# Side-chain changes in a minibinder against a Pseudomonas TIGR02391 family protein

Target sequence: MIFGYIDLAVRFFDSPDLAISTAFRRLEDIVRDRIGVYDKSGSNLFKRAFEGDQSVLHWDDLDRGEQTGKSGLFVAVFLAYRNPRAHREMITDPSEAVREFMLINQLYILEALSIPRVNDVSV

Starting binder, 87 residues: SEAEEESRQETIQELSENIESQAEFIKQLKEELKEAKEELDELEEDGSDDSEEEAASTRRTIASLKRQIDVLEESVSDLKVMKKKLQ

The predicted pose of the binder on its target:
């Protein structure tokens, strides 16, 4: 299996639910590998990565409200669009599926823009 | 239906706006990358101990910018494919 060479956008309309689920799985893998925490998934993973003053990652030059907003976006999008797919087949409307993919796409961008926190020394 | 057509056209419009915004951001990141590479060249010509530490920091910035550009270019490519297929 050639991981990473499959273009989700090219095959999107063949199975939008699969494409969206795959995009979330890839995002989880990226974040999990980046923060080195392999026993978390879903919203718990994103909270460990981005939420709060003890998060592993953050965005430079933002106030606390902006940090909270951006970290919350990961959790909210996952709960709204990924979790229901774990329990049932969801989408028949292609335009709605594309809008959901655009939200996930924004999460990929936000993840890429995040940086590790400057270490508090050794504690 | 007419509601479905309106939704499709709205989605196409949002894709277009996102593509344009992200393309502009890529241009900004590429300019930052160019500036960081020029700074690195100057630091490496200097060769002092202070310049070496700053060069290491600049190399990390360059790697980060390259990754950000790659993610955004893939995003724009994906959005363009989806826009074309909806049209």
């Amino acid at each position: 299996m050639i991981f990473g060479y499959i273009d989700l956008a090219v095959r999107f309309f063949d199975s939008p639910d699969l494409a969206i689920s795959t995009a979330f799985r890839r995002l989880e893998d990226i974040v999990r590998d980046r923060i080195g925490v392999y026993d978390k998934s879903g919203s718990n993973l994103f909270k460990r990565a981005f939420e709060g003053d003890q998060s592993v990652l953050h965005w430079d030059d933002l106030d606390r409200g902006e940090q909270t907003g951006k970290s919350g976006l990961f959790v909210a999008v996952f709960l709204a669009y990924r979790n229901p797919r774990a329990h049932r087949e969801m989408i028949t409307d292609p335009s709605e599926a594309v809008r959901e993919f655009m939200l996930i796409n924004q999460l990929y961008i936000l993840e890429a823009l995040s940086i590790p926190r400057v270490n508090d020394v050794s504690v | 239906s007419e509601a479905e057509e309106e939704s499709r056209q709205e989605t196409i419009q949002e894709l277009s706006e996102n593509i344009e915004s992200q393309a502009e951001f890529i241009k900004q990141l590429k300019e930052e990358l160019k500036e960081a590479k020029e700074e690195l060249d100057e630091l490496e010509e200097d060769g002092s101990d202070d310049s070496e530490e700053e060069a290491a920091s600049t190399r990390r910035t360059i790697a980060s910018l390259k990754r950000q550009i790659d993610v955004l270019e893939e995003s724009v490519s994906d959005l363009k494919v989806m826009k074309k297929k909806l049209q």

The site on this TIGR02391 family protein is mostly helical. Target A9, F12, F13, V98 and F101 form a hydrophobic patch, and the surface continues past M102 and polar N105 to I109, A112 and L113. The binder covers it with two helices, which form salt bridges to target R99 and E111.

All structures and binding outcomes here are computed predictions, unconfirmed by measurement. Each trial modifies the template, meaning the best design so far.

## Trial 1: S64N and K85H

Together, S64N and K85H are predicted to be helpful, and both enter the template. On helix 2, N64 just grazes target I115. H85 keeps the lysine's contact with target F13 but gives up its hydrogen bond to the V10 backbone. Binder Q68 gains a hydrogen bond to the backbone of target A112, which may contribute, though neither change can be credited alone.

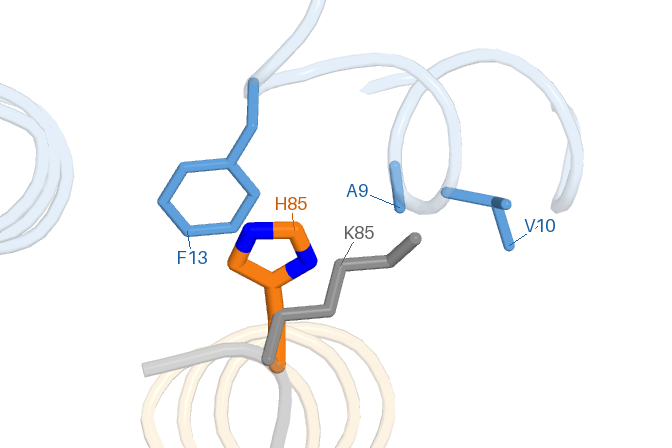
K85H near target A9, V10 and F13, with the old side chain gray, the new one orange and target residues blue. These views use one predicted model apiece and draw its polar contacts as dashes; some don't hold up in repeat predictions, and the text doesn't count them.

## Trial 2: S7Y, L15F and L79W

With S7Y, L15F and L79W, predicted binding is far weaker. On helix 1, Y7 reaches target P94, S95 and V98, while F15 loses the leucine's contact with V98. On helix 2, W79 extends beyond target F101 to M102 and hydrogen-bonds to N105. The binder shifts and its Q68 loses the bond to target A112, suggesting that three larger rings do not fit the original arrangement.

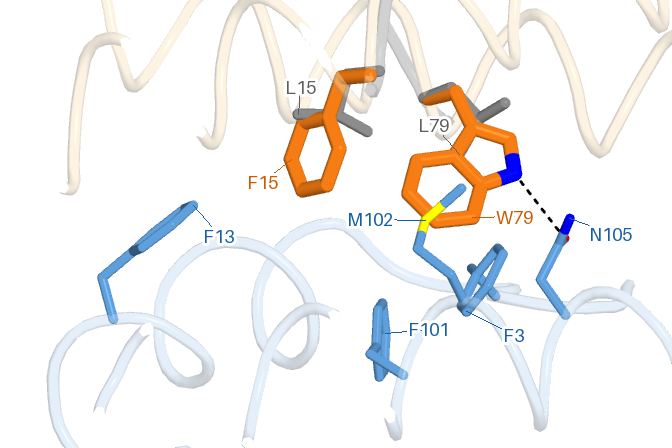
L79W and L15F near target F101, M102 and N105, with the old binder laid onto the new pose.

## Trial 3: F25M, Q68K and L72R

The variant with F25M, Q68K and L72R scores far below the template. M25 loses the ring's contact with target L113, K68 lacks the hydrogen bond to target A112, and R72 only brushes target I109, where leucine sits snugly. Two positive charges probably suit this nonpolar surface poorly.

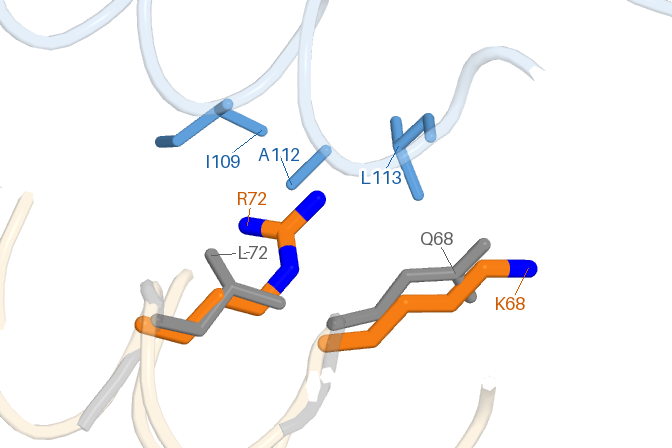
Q68K and L72R beside target I109, A112 and L113.

## Trial 4: T11S, E14D and H85R

Combining T11S, E14D and H85R is predicted to be harmful. The smaller helix 1 residues lose a hydrogen bond and a salt bridge to target R99, and S11 hardly reaches target V98. R85 hydrogen-bonds to the target V10 backbone, but binder L86 loses contact with V98. Thinner coverage of that valine may be part of the cost.

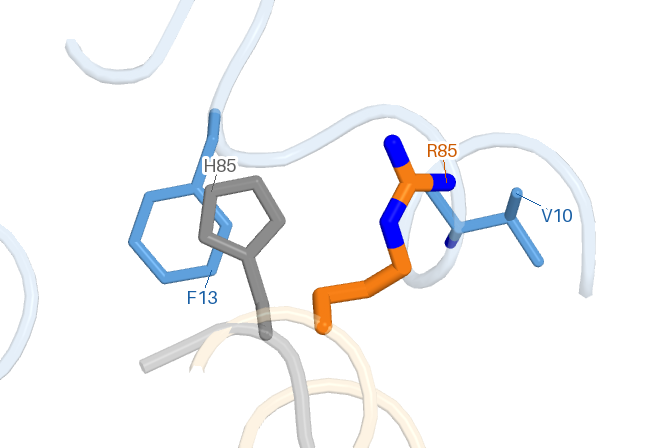
H85R beside target V10 and F13.

## Trial 5: L15I, S75G and D78E

L15I, S75G and D78E give what is expected to be a much weaker binder. I15 preserves contact with target V98 and M102, and E78 trades target F101 for Y5 and I6. G75 loses the serine's hydrogen bond to target N105. Glycine also tends to destabilize helices, making it a plausible but unproven cause.

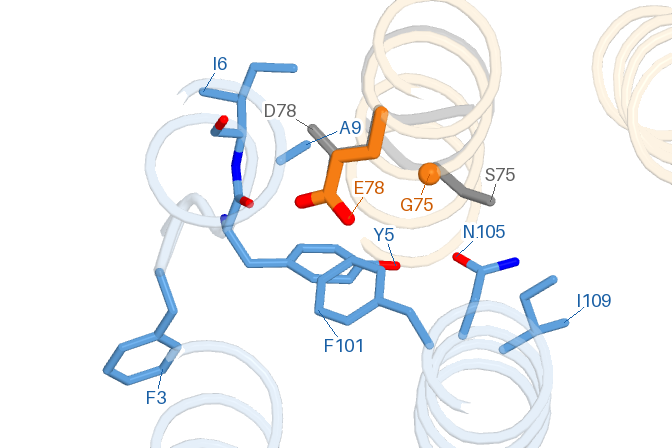
D78E and S75G among target Y5, I6, A9, F101 and N105.

## Trial 6: R67Y and M82F

R67Y with M82F is predicted to be harmless but brings no gain, so the template stays. Y67 replaces the salt bridge to target E111 with a hydrogen bond, meets A112 and removes a positive charge near target R34. F82 adds target A9 to the methionine's hydrophobic contacts. Binder Q22 and D78 lose target I109 and F101 respectively, perhaps offsetting these additions.

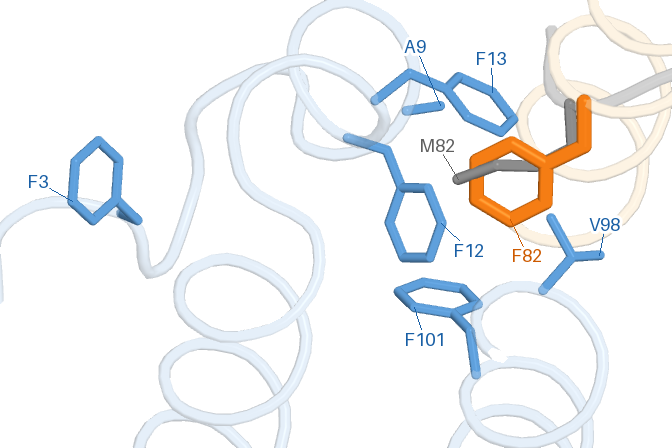
M82F among target A9, F12, F13, V98 and F101.

## Trial 7: F25M, R67F and E74K

A design carrying F25M, R67F and E74K is predicted to bind worse. M25 only skims target L113. F67 rests against target A112 but has neither a charge nor a hydroxyl to offer E111, and K74 loses the glutamate's contact with target M1. Any of these losses could matter.

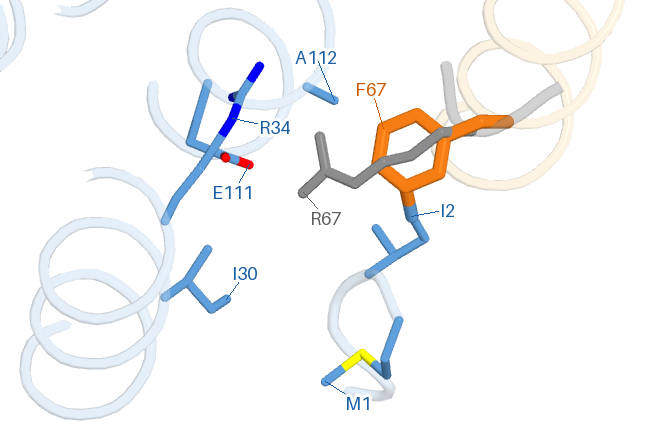
R67F near target R34, E111 and A112.

## Trial 8: R67Y and D78R

Predicted binding is weaker with R67Y and D78R. Y67 makes the same contacts as in trial 6. R78 keeps target A9 and F101, adds Y5 and hydrogen-bonds to N105. Since Y67 is tolerated alongside F82, suspicion falls on the arginine, although its contacts do not explain the decline.

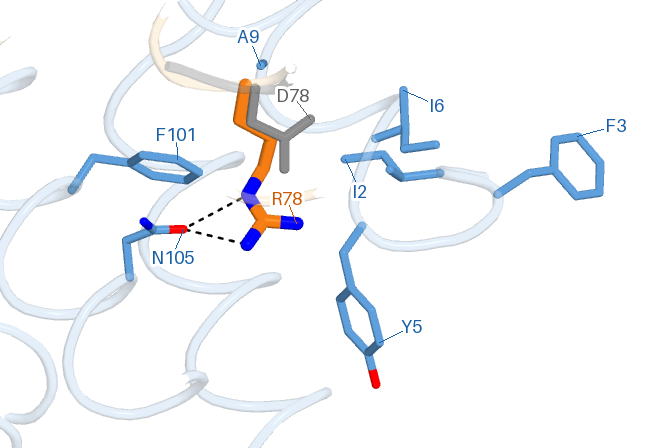
D78R near target Y5, A9, F101 and N105.

## Trial 9: E14L and E74Q

E14L and E74Q score about level with the template and are not kept. L14 exchanges the salt bridge to target R99 for nonpolar contact with M102, while Q74 lets go of target M1. The salt bridge thus appears replaceable, at least by a hydrophobic contact.

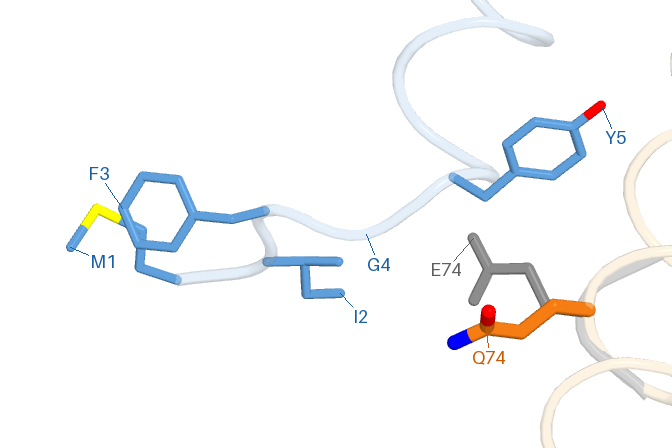
E74Q beside target M1, I2 and F3.

## Trial 10: E74Q and V81I

Pairing E74Q with V81I leaves predicted binding about the same, and the template stands. Here Q74 retains target M1, and the larger I81 touches target V10 as well as A9. The site seems to accept the extra carbon without rewarding it.

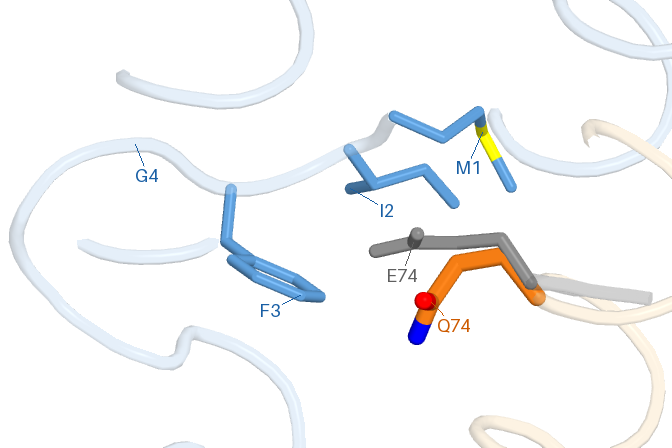
E74Q with target M1 through G4.

## Trial 11: Q68M, V71K and E74K

Q68M, V71K and E74K are predicted to be very harmful as a set. Binder positions 68 and 71 leave target A112, and position 74 leaves target M1. In the shifted pose, M68 meets target F12 and K71 reaches target S95 and V98, at the opposite end of the site. Losing a hydrogen bond while putting charge against a nonpolar surface may dislodge the helix.

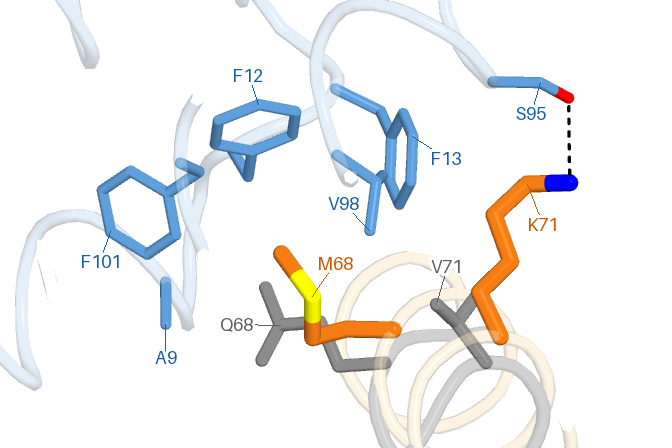
Q68M and V71K near target F12, S95 and V98, with the old binder laid onto the new pose.

## Trial 12: R67Y, L79Y and M82F

With R67Y, L79Y and M82F, the design is predicted to bind better, and all three join the template. Y67 and F82 repeat their contacts from trial 6, where the pair is neutral, so L79Y makes the difference in this background. Leucine touches only target F101, whereas tyrosine also covers M102 and hydrogen-bonds to N105. A ring with a polar tip seems to suit this mixed surface. W79 makes similar contacts in trial 2, so its bulk or its companion changes may explain that result.

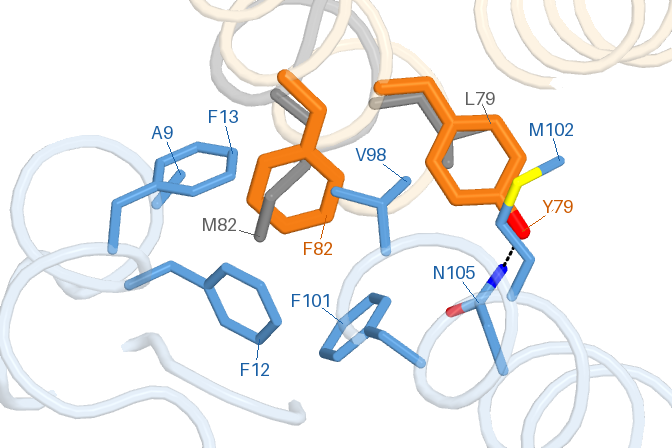
M82F and L79Y against target F12, F13, F101, M102 and N105.

## Trial 13: F82D and H85R

The F82D and H85R variant scores far below the new template. It cannot be placed reliably on the target, so its contacts are unknown. In the template, F82 sits in the hydrophobic patch and H85 lies against target F13. The cost of burying aspartate in place of a ring is the likeliest explanation.

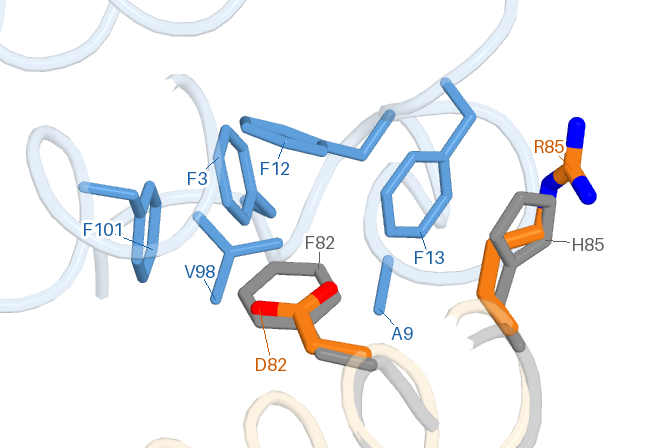
F82D and H85R near target F12, F13 and F101, with the variant laid onto the template's pose.

## Trial 14: R8E, E14D and F82Y

R8E, E14D and F82Y are expected to make a weaker binder. Position 8 remains at the fringe near target S95, D14 keeps the salt bridge to target R99, and Y82 has the same neighbors as phenylalanine. Binder V81 loses target V10, but the contacts explain little. A hydroxyl in the hydrophobic patch may be costly.

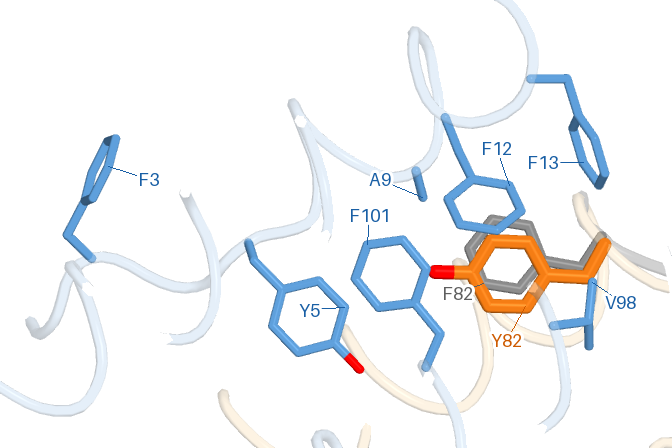
F82Y among target A9, F12, F13, V98 and F101.

## Trial 15: E14A, V81T and F82Y

Predicted binding is much weaker after E14A, V81T and F82Y. A14 cannot pair with target R99 and scarcely reaches M102. The more polar T81 loses target V10 and most contact with A9. Y82 sits among the same residues as in trial 14, so the steeper fall plausibly reflects the other two changes.

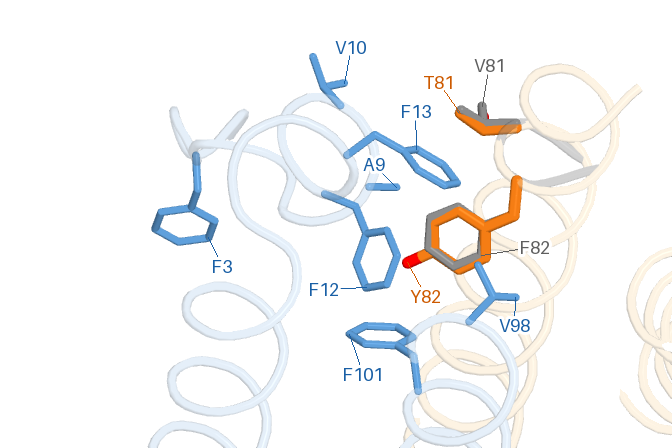
F82Y and V81T near target A9, V10, F13 and F101.

## Trial 16: E10A, L72F and Y79H

The design with E10A, L72F and Y79H is predicted to bind far worse. Position 10 has only marginal contact with target R99 either way. F72 keeps target I109 and adds L113, which binder Q68 loses. H79 gives up target F101 and the hydrogen bond to N105, a likely cost given trial 12, though crowding by F72 could contribute.

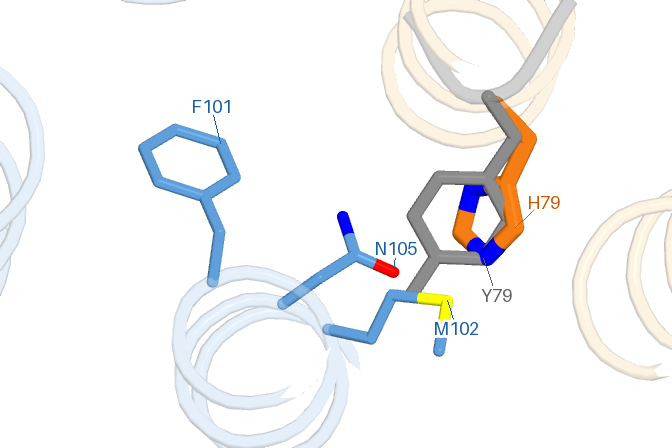
Y79H beside target F101, M102 and N105.

## The final design

The best design comes from trial 12. It carries S64N, R67Y, L79Y, M82F and K85H and is predicted to bind better than the starting binder.

Final sequence: SEAEEESRQETIQELSENIESQAEFIKQLKEELKEAKEELDELEEDGSDDSEEEAASTRRTIANLKYQIDVLEESVSDYKVFKKHLQ

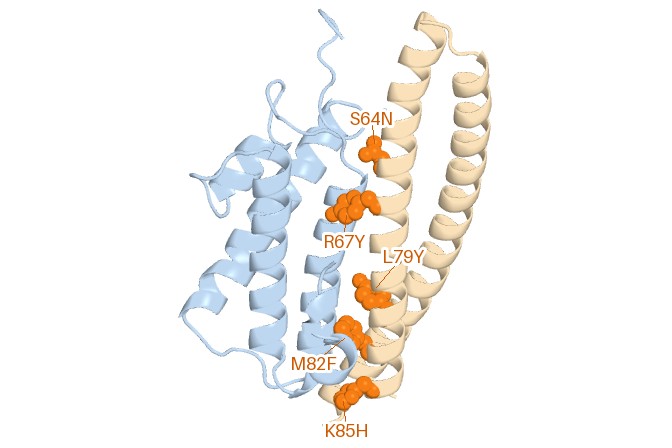
The final complex, with the target pale blue, the binder pale orange and side chains that differ from the start as orange spheres.

## What this target wants

The predictions favor an interface carried mainly by helix 2. The best-supported choice is tyrosine at binder position 79, spanning target F101 and M102 and joining binder S75 in hydrogen bonding to N105. Position 82 suits a nonpolar side chain, phenylalanine or methionine, with binder V81, H85 and L86 covering the surrounding patch.

Around target I109, A112 and L113, the favored designs keep hydrophobic binder residues at 25, 71 and 72, plus Q68 for its bond to the target backbone. On helix 1, T11 and L15 cover target V98. There appears to be room for leucine at binder position 14, arginine or tyrosine at 67, glutamine at 74 and isoleucine at 81.

The predictions disfavor designs with positive charge at binder positions 68, 71, 72, 74 or 78, aspartate or tyrosine at 82, glycine at 75, histidine at 79 or a shortened side chain at 14. Each of these comes bundled with other changes, so the individual cautions remain inferences.